The binder covers a patch of a DUF4286 family protein from Pseudomonadota where helices, strands and a loop come together, presenting tryptophans among polar and charged side chains. The binder is a nanobody of 123 residues, and it reaches this surface with all three of its binding loops, CDR1, CDR2 and CDR3.

Target sequence: MLIARWNIDVRFGQKNNFTSAYKKWSEEVGNKVGLSQDKLRVTTGSIGVNESRFECEYTVESLEQLQKMWEDMSTMEAHQQFGKDLEPIIVSGSNRWEVFRVVDF

Starting nanobody sequence: EVQLVESGGGVVQPGGSLRLSCAASGFRFIFYNMYWYRQAAGIERELIAAINIGGSTKYVDSVKGRFTISRDNSENTMYLQMNSLRAEDTGLYYCARTPTPMDFIDQEDKRIWGQGTLVTVSS

This is the structural model for those sequences.
């Protein structure tokens, strides 16, 4: 069980544009590559984290599943358009992916 | 640590061929878009070829049909096959990757670079 986390800082006043673009991406891309809403959590900063920060987390079973999903997304024009749509509304250089293993106990 | 190490540069006559390699280590190569850049003396680096995670490729017009970018995910290595070389292809060739895996935004100014390999095309 893995958590893939996308981190991004959204420019002041652009949060609604970001969430609208992300919803469109989820409908046009995420659903087609197996990222259902029950595996997704989106949070924004509150205490100890800037309110500009969004973290989008995906639950996946393996690196192989994650690789397949990313390969499939990379062929989609809607995914490329999402990146272009976000570029003017994000803080430059804040976009980062991280992958975590879930610890059971 | 993250490393990108270019090799395969050298001196070649016009019309000749070279194959450049970019050996990657310290990261999960298969999750990154990869790029070749070149820099002629006194000029800014220019993007010449790109290959994404899914293997789709792009080229600038000046190299299209002459250069072929490829990747071998099992060897963590990217290649640039350069054919029909011209004097204007002379320069320092760099490989680069996106700053993060799965780079949704693909910001060019945030890419991570190798140290380069020199290609000289002279008669």
């Amino acid at each position: 069980m893995l958590i893939a986390r996308w981190n991004i800082d959204v420019r002041f006043g652009q949060k609604n544009n970001f969430t609208s673009a992300y919803k469109k991406w989820s409908e046009e891309v995420g659903n087609k590559v197996g990222l259902s809403q029950d595996k997704l959590r989106v949070t924004t900063g509150s205490i100890g984290v800037n309110e500009s920060r969004f973290e989008c987390e995906y639950t996946v079973e393996s690196l192989e599943q994650l690789q397949k999903m990313w390969e499939d997304m990379s062929t989609m024009e809607a995914h490329q358009q999402f990146g272009k749509d976000l570029e003017p509304i994000i803080v430059s250089g804040s976009n980062r992916w991280e992958v975590f293993r879930v610890v059971d106990f | 640590e993250v490393q990108l190490v270019e090799s395969g540069g050298g001196v070649v006559q016009p019309g000749g061929s070279l194959r450049l390699s970019c050996a990657a280590s310290g990261f999960r190569f298969i999750f990154y878009n990869m790029y070749w850049y070149r820099q002629a003396a006194g000029i800014e680096r220019e993007l010449i070829a790109a290959i994404n995670i899914g293997g789709s490729t792009k080229y600038v017009d000046s190299v299209k049909g002459r250069f072929t970018i490829s990747r071998d995910n099992s060897e963590n290595t990217m290649y640039l096959q350069m054919n029909s070389l011209r004097a204007e292809d002379t320069g320092l060739y760099y490989c680069a990757r996106t700053p993060t895996p799965m780079d949704f935004i693909d910001q060019e100014d945030k890419r991570i670079w190798g140290q380069g390999t020199l290609v000289t095309v002279s008669s």

Residues are numbered sequentially along each chain, not by an antibody scheme. All structures and binding outcomes here are computed, not measured. Each candidate makes one substitution in the current lead, the best nanobody so far, and is compared with it.

Should methionine 102 to asparagine be considered a gain-of-binding substitution? This CDR3 methionine rests against target Trp70, Met73 and Trp97, and its backbone hydrogen-bonds to Trp97.

Result: Yes, a large gain is predicted, and this candidate becomes the current lead. Asn102 keeps both tryptophan contacts and the backbone bond but leaves target Met73, while binder Phe104 trades target Trp25 and Trp97 for Gly83. A shorter, polar side chain may let the loop settle more comfortably.

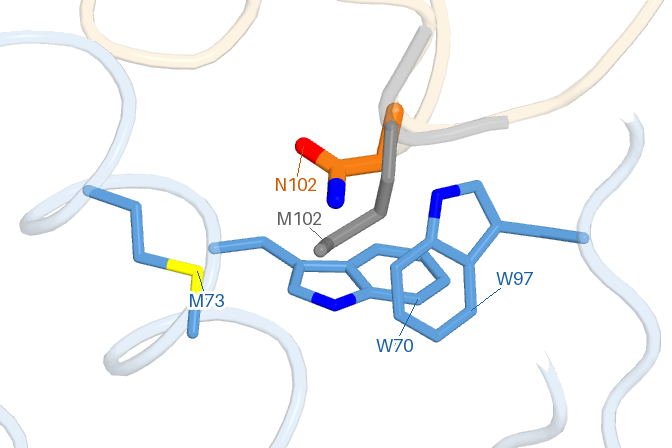
Methionine 102 to asparagine, with the old side chain gray, the new one orange, and target Trp70, Met73 and Trp97 blue. These views use one predicted model apiece and draw its polar contacts as dashes; the description keeps to bonds found in a majority of the models.

Does threonine 100 to phenylalanine outperform the current lead? The threonine, in CDR3, touches target Arg96 and hydrogen-bonds to the backbone of target Trp97.

Result: No, it is predicted to underperform, and threonine stays. Phe100 still meets Arg96 but loses the hydrogen bond, and its ring may be too bulky beside this target strand.

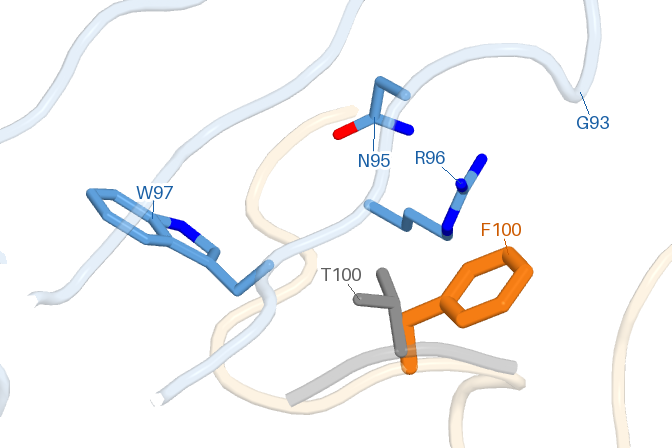
Threonine 100 to phenylalanine, beside target Asn95, Arg96 and Trp97.

Does asparagine 102 to glutamine represent an improvement in binding? The asparagine lies against target Trp70 and Trp97, with a backbone bond to the latter.

Result: No, a regression is predicted. Gln102 keeps the backbone bond and adds a hydrogen bond to the backbone of Trp70, but no longer rests against Trp97. The extra methylene group probably makes it a poorer fit.

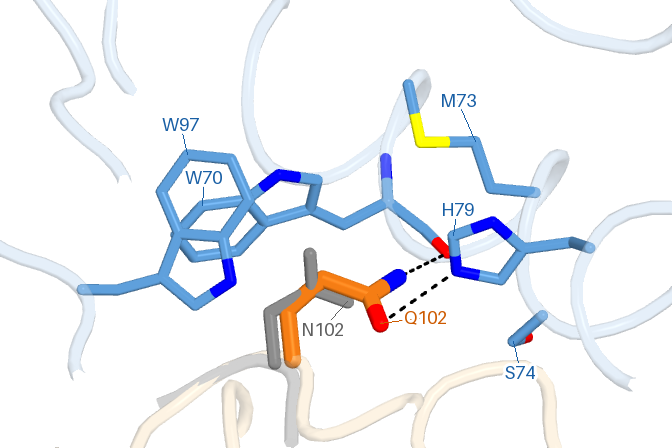
Asparagine 102 to glutamine, with target Trp70, Met73 and Trp97.

Does asparagine 102 to phenylalanine weaken or strengthen the association? Here a ring replaces the small amide that touches target Trp70 and Trp97.

Result: It greatly weakens the predicted association. Phe102 touches both tryptophans as well as target Met73 and His79, but binder Gly54 loses its backbone bond to target Ser74. The ring may wedge the partners out of their preferred alignment.

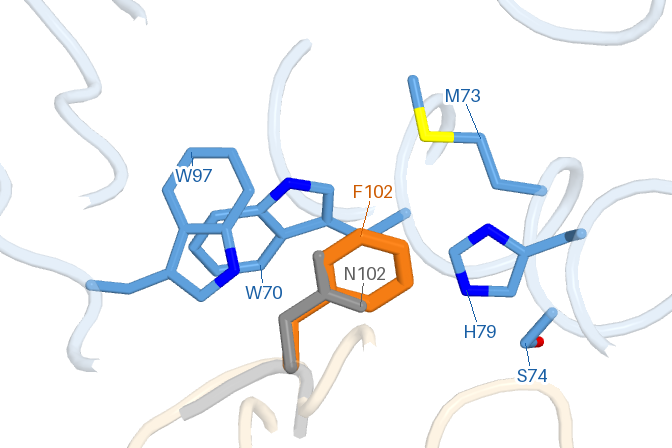
Asparagine 102 to phenylalanine, among target Trp70, Met73, His79 and Trp97.

Is lysine 110 to glutamate likely to be harmful to binding? The lysine sits late in CDR3 and touches Gly93 in the target's loop.

Result: No, it is predicted to be beneficial and is carried forward. Glu110 forms a salt bridge with target Arg96, which binder Pro99 now touches too. Binder Phe31 gains target Leu66, while binder Pro101 loses target Trp70. Replacing a positive charge with a negative one near the arginine plausibly explains the gain.

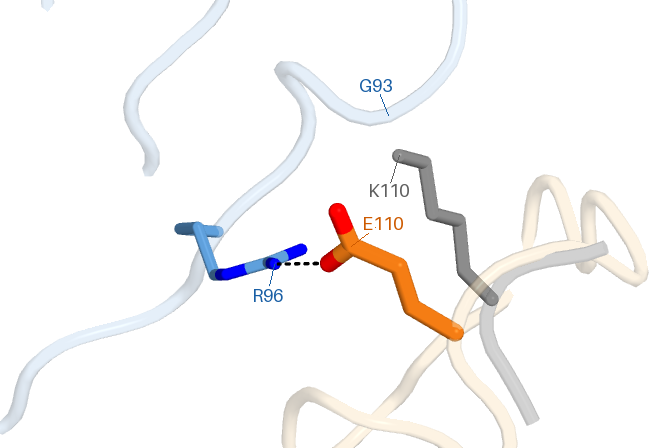
Lysine 110 to glutamate, near target Gly93 and Arg96.

Should phenylalanine 104 to lysine be considered a gain-of-binding substitution? This CDR3 ring nestles among target Trp6, His79, Phe82 and Gly83.

Result: No, a large loss of binding is predicted. The candidate cannot be placed reliably on the target, so its contacts are unknown. Burying a charge in such aromatic surroundings is probably costly.

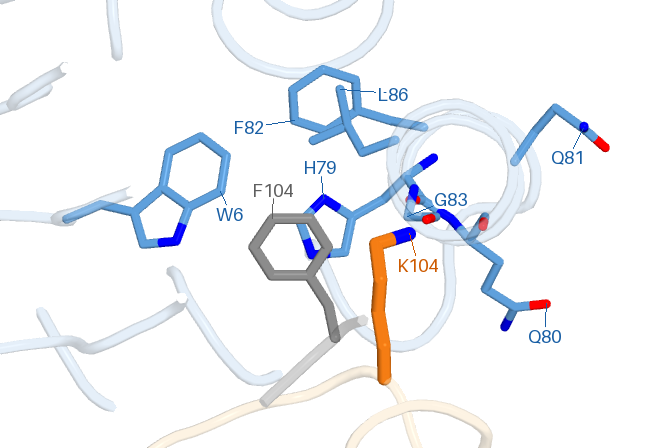
Phenylalanine 104 to lysine, overlaid on the earlier design's pose, with target Trp6, His79 and Phe82.

Does isoleucine 30 to glycine outperform the current lead? The isoleucine, in CDR1, leans on Gln67 in a target helix.

Result: Yes, it is predicted to outperform, and it becomes the current lead. The backbone of Gly30 hydrogen-bonds to Gln67, and binder Arg28 now reaches target Leu63. Removing the side chain may give CDR1 the room or flexibility to meet the helix better.

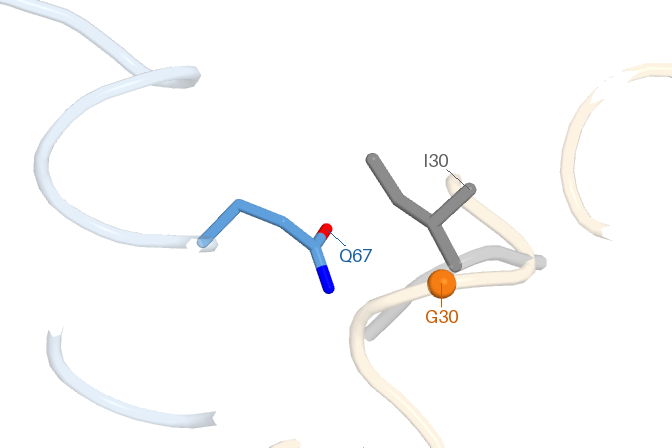
Isoleucine 30 to glycine, next to target Gln67.

Does isoleucine 53 to histidine improve binding to the target? This CDR2 isoleucine lies against target Trp70.

Result: No, the prediction is a large regression. No dependable model of the complex emerges to explain it, though a polar ring may be a poor replacement for an aliphatic group against the tryptophan.

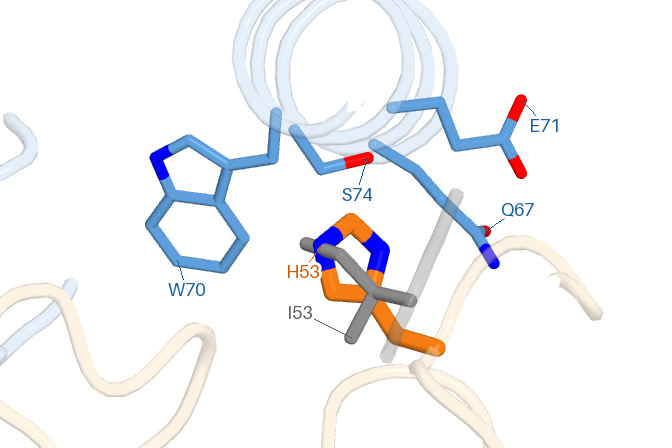
Isoleucine 53 to histidine, with target Trp70, Glu71 and Ser74.

Does threonine 100 to tyrosine weaken or strengthen the association? The threonine contacts target Arg96 and bonds to the backbone of target Trp97.

Result: It weakens the modelled association. Tyr100 keeps the Arg96 contact, but both its own position and binder Asn102 lose their hydrogen bonds to Trp97. Binder Arg28 gains a salt bridge with target Glu64, while binder Asp106 comes close to the like-charged target Glu87. As with phenylalanine, a large ring seems ill suited to this strand.

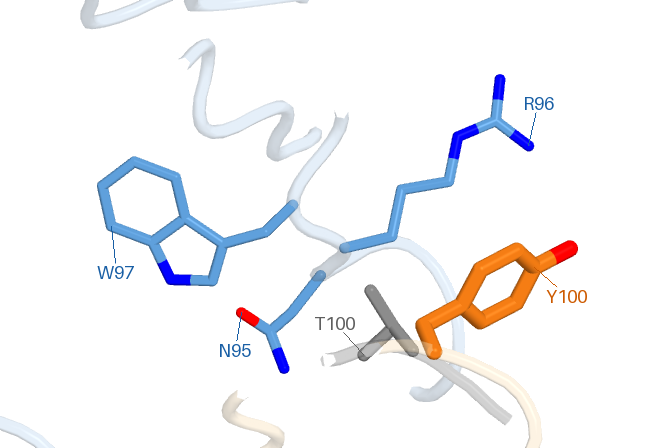
Threonine 100 to tyrosine, beside target Asn95, Arg96 and Trp97.

Is asparagine 102 to isoleucine likely to harm binding? The asparagine touches target Trp70 and Trp97, and its backbone bonds to Trp97.

Result: Yes, it is predicted to be very harmful, and the binding arrangement is left uncertain. Isoleucine is close to asparagine in length, so its branching near the backbone or its lack of polarity may be the difficulty.

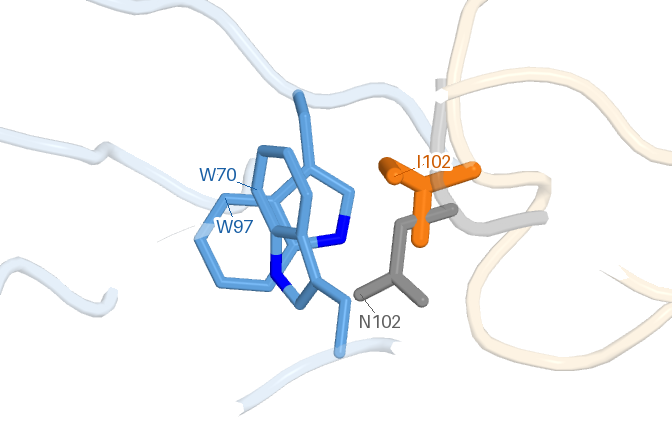
Asparagine 102 to isoleucine, with target Trp70 and Trp97.

Should isoleucine 105 to proline count as a gain-of-binding substitution? This CDR3 isoleucine covers target Leu86, Ile90 and Asn95, where a helix gives way to the loop.

Result: No, predicted binding falls sharply. Pro105 keeps Leu86 and Ile90 but exchanges Asn95 for target Gly83, and binder Phe104 loses target Trp6. Proline's constrained backbone may displace its neighbour.

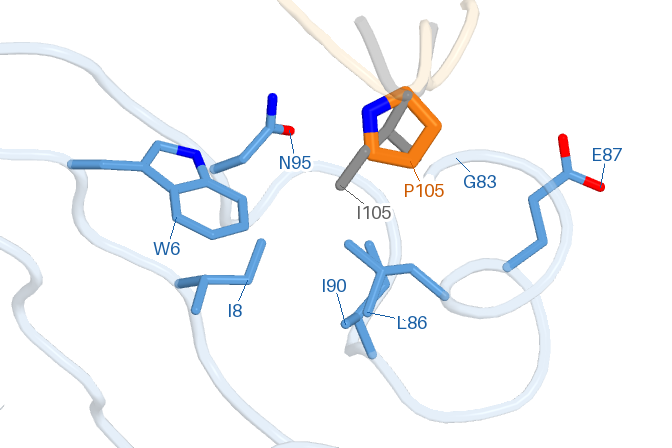
Isoleucine 105 to proline, among target Gly83, Leu86, Ile90 and Asn95.

Does asparagine 102 to phenylalanine outperform the current lead now that the binder carries Gly30 and Glu110? The asparagine still sits against target Trp70 and Trp97.

Result: No, it is predicted to underperform by a wide margin. The ring again adds target Met73 and His79, and the bond from binder Gly54 to target Ser74 again disappears. Touching more residues apparently cannot make up for excess bulk here.

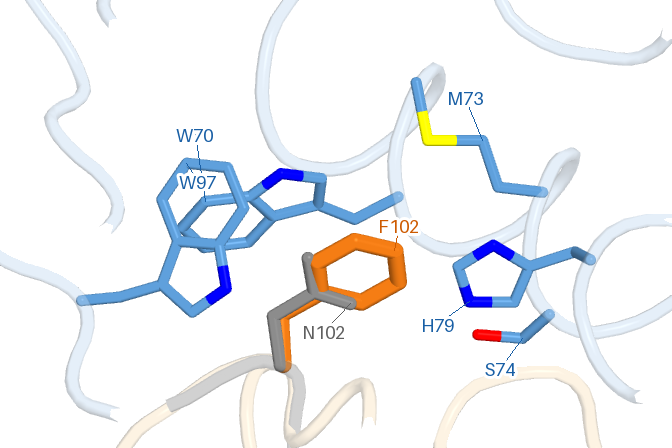
Asparagine 102 to phenylalanine, with target Trp70, Ser74, His79 and Trp97.

Does glutamine 107 to serine represent an improvement? This CDR3 glutamine touches target Ile90 and Ser92 and hydrogen-bonds to the backbone of target Gly93.

Result: No, predicted binding is neither better nor worse, and glutamine stays. Ser107 only grazes target Glu87 and Ser92, which suggests that the glutamine's contacts bring little net benefit.

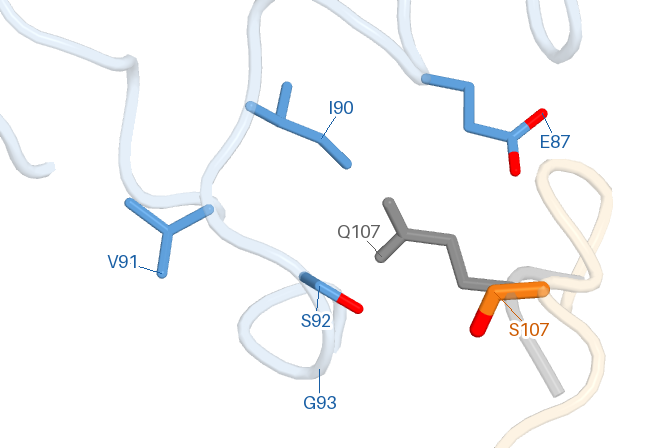
Glutamine 107 to serine, near target Glu87, Ile90, Ser92 and Gly93.

Does proline 101 to serine weaken or strengthen the association? In the current lead, this CDR3 proline touches target Trp97 and is back in contact with target Trp70.

Result: It severely weakens the predicted association, leaving no trustworthy placement of the nanobody. Serine probably gives up both the nonpolar surface that suits the tryptophans and the stiffness that shapes the loop.

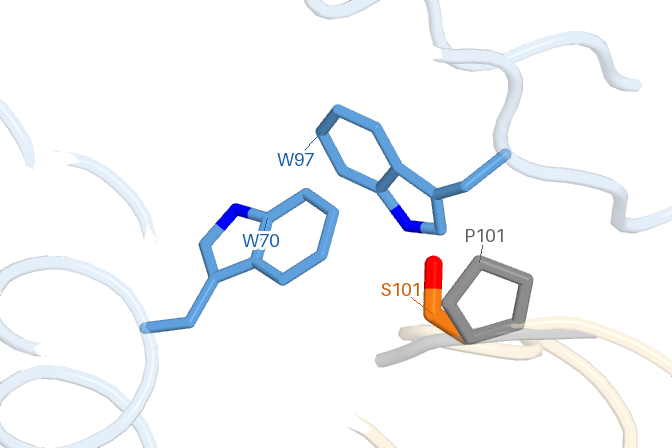
Proline 101 to serine, overlaid on the earlier design's pose, with target Trp70 and Trp97.

Is isoleucine 105 to leucine likely to be harmful? The isoleucine rests on target Leu86, Ile90 and Asn95.

Result: No, it is predicted to be neutral, and isoleucine stays. Leu105 keeps those contacts and adds target Gly83. The site seems to accept either aliphatic shape, since neither restricts the backbone as proline does.

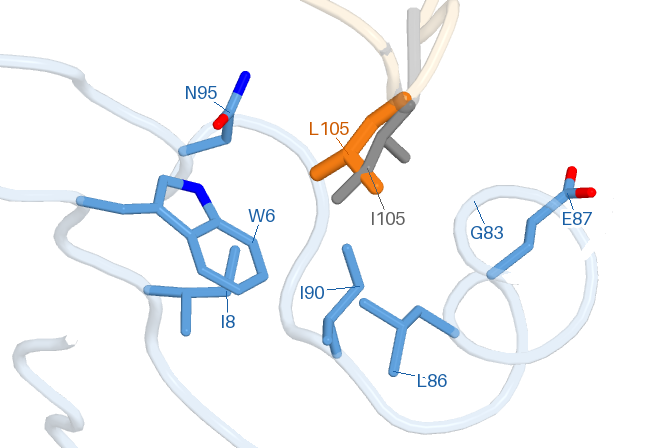
Isoleucine 105 to leucine, among target Gly83, Leu86, Ile90 and Asn95.

Should phenylalanine 104 to glutamine be considered a gain-of-binding substitution? The ring contacts target Trp6, His79, Phe82 and Gly83.

Result: No, the computed effect is neutral, and phenylalanine stays. Gln104 keeps Trp6 and His79, and both touches and hydrogen-bonds to target Trp97. That bond may offset the lost ring, and the contrast with lysine suggests that this pocket tolerates polarity better than positive charge.

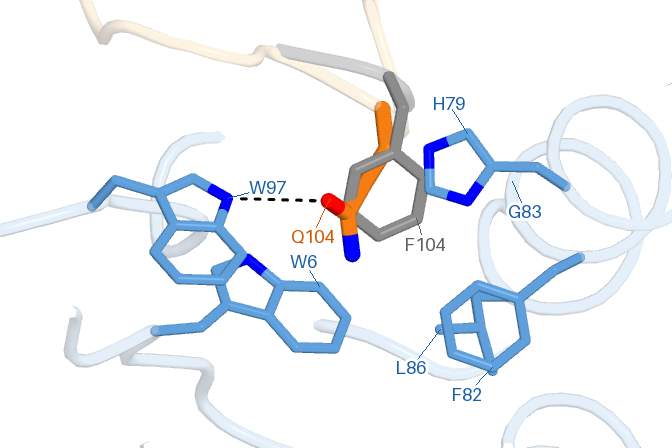
Phenylalanine 104 to glutamine, with target Trp6, His79, Phe82 and Trp97.

Does threonine 100 to isoleucine outperform the current lead? The threonine lies against target Arg96 and hydrogen-bonds to the backbone of target Trp97.

Result: No, they are predicted to perform alike, and threonine stays. Ile100 loses that bond but touches target Asn95 as well as Arg96. Elsewhere, binder Arg28 gains a salt bridge with target Glu64, binder Gly54 loses its bond to target Ser74, and binder Pro101 leaves target Trp97. The threonine's bond thus seems replaceable, pointing to bulk as the trouble with the aromatic rings.

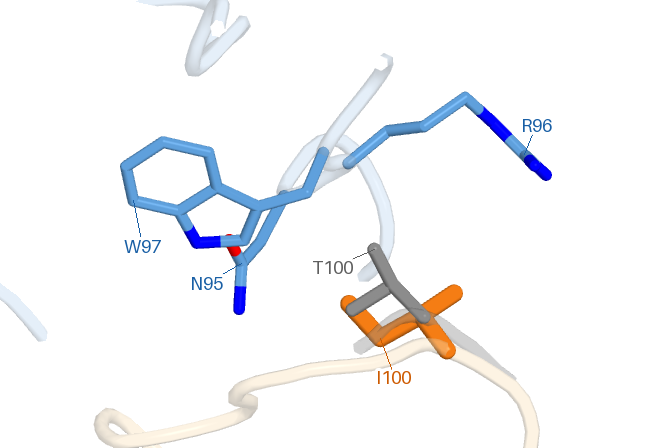
Threonine 100 to isoleucine, beside target Asn95, Arg96 and Trp97.

Does isoleucine 53 to tryptophan represent an improvement in binding? The isoleucine is CDR2's contact with target Trp70.

Result: No, a large regression is predicted. The modelled complex is too uncertain to read contacts from. Taken with histidine, this suggests that the space beside the helix suits a compact aliphatic group better than a ring.

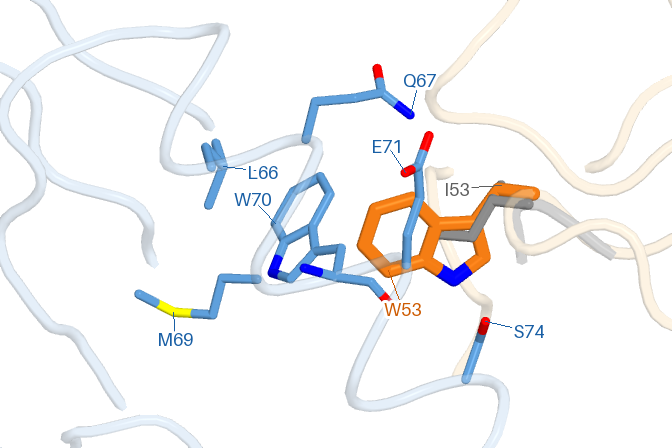
Isoleucine 53 to tryptophan, overlaid on the earlier design's pose, with target Trp70, Glu71 and Ser74.

Does phenylalanine 31 to isoleucine weaken or strengthen the association? This CDR1 ring spans Leu63, Leu66, Gln67 and Trp70 along a target helix.

Result: It weakens the predicted association, and phenylalanine stays. Ile31 keeps Gln67 and Trp70 but loses both leucines, probably because it is too short to cover the whole hydrophobic strip.

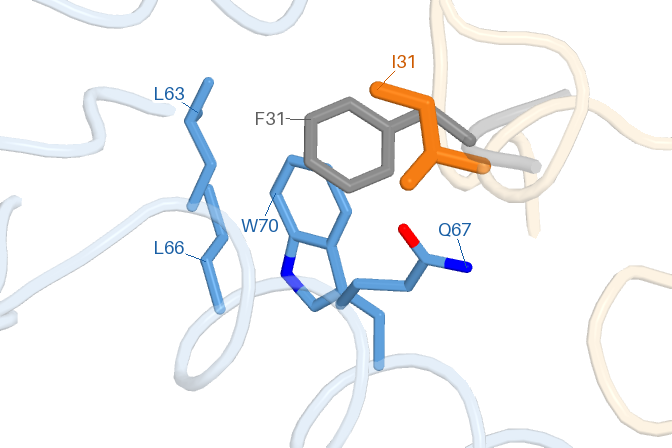
Phenylalanine 31 to isoleucine, against target Leu63, Leu66, Gln67 and Trp70.

The best design overall combines methionine 102 to asparagine, lysine 110 to glutamate and isoleucine 30 to glycine. It is predicted to bind far better than the starting nanobody, and its interface is modelled with confidence.

Final nanobody sequence: EVQLVESGGGVVQPGGSLRLSCAASGFRFGFYNMYWYRQAAGIERELIAAINIGGSTKYVDSVKGRFTISRDNSENTMYLQMNSLRAEDTGLYYCARTPTPNDFIDQEDERIWGQGTLVTVSS

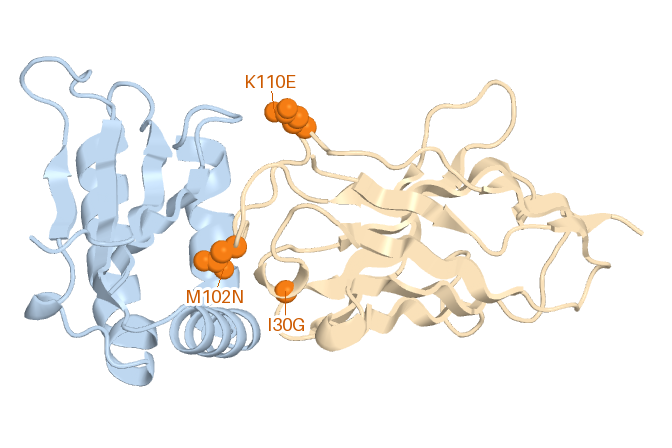
The whole final complex, with the target pale blue, the binder pale orange and the side chains that differ from the start as orange spheres.

The predictions favor a binder that fits closely around target Trp70 and Trp97. In CDR3, that means proline at 101 and a small, polar asparagine at 102, where methionine, glutamine, isoleucine and phenylalanine all fare worse. Binder position 100 takes threonine or isoleucine, 104 takes phenylalanine or glutamine, and 105 takes isoleucine or leucine, while 107 does about as well with serine as with glutamine.

Along the target helix that carries Trp70, the favored binder has glycine at 30, the long reach of phenylalanine at 31 and aliphatic isoleucine at 53. Glutamate is preferred to lysine at binder position 110, although its salt bridge to target Arg96 is not among the final model's contacts, so that explanation remains tentative. On the binder, the predictions argue against aromatic rings at 53, 100 and 102, a positive charge at 104, serine at 101 and proline at 105.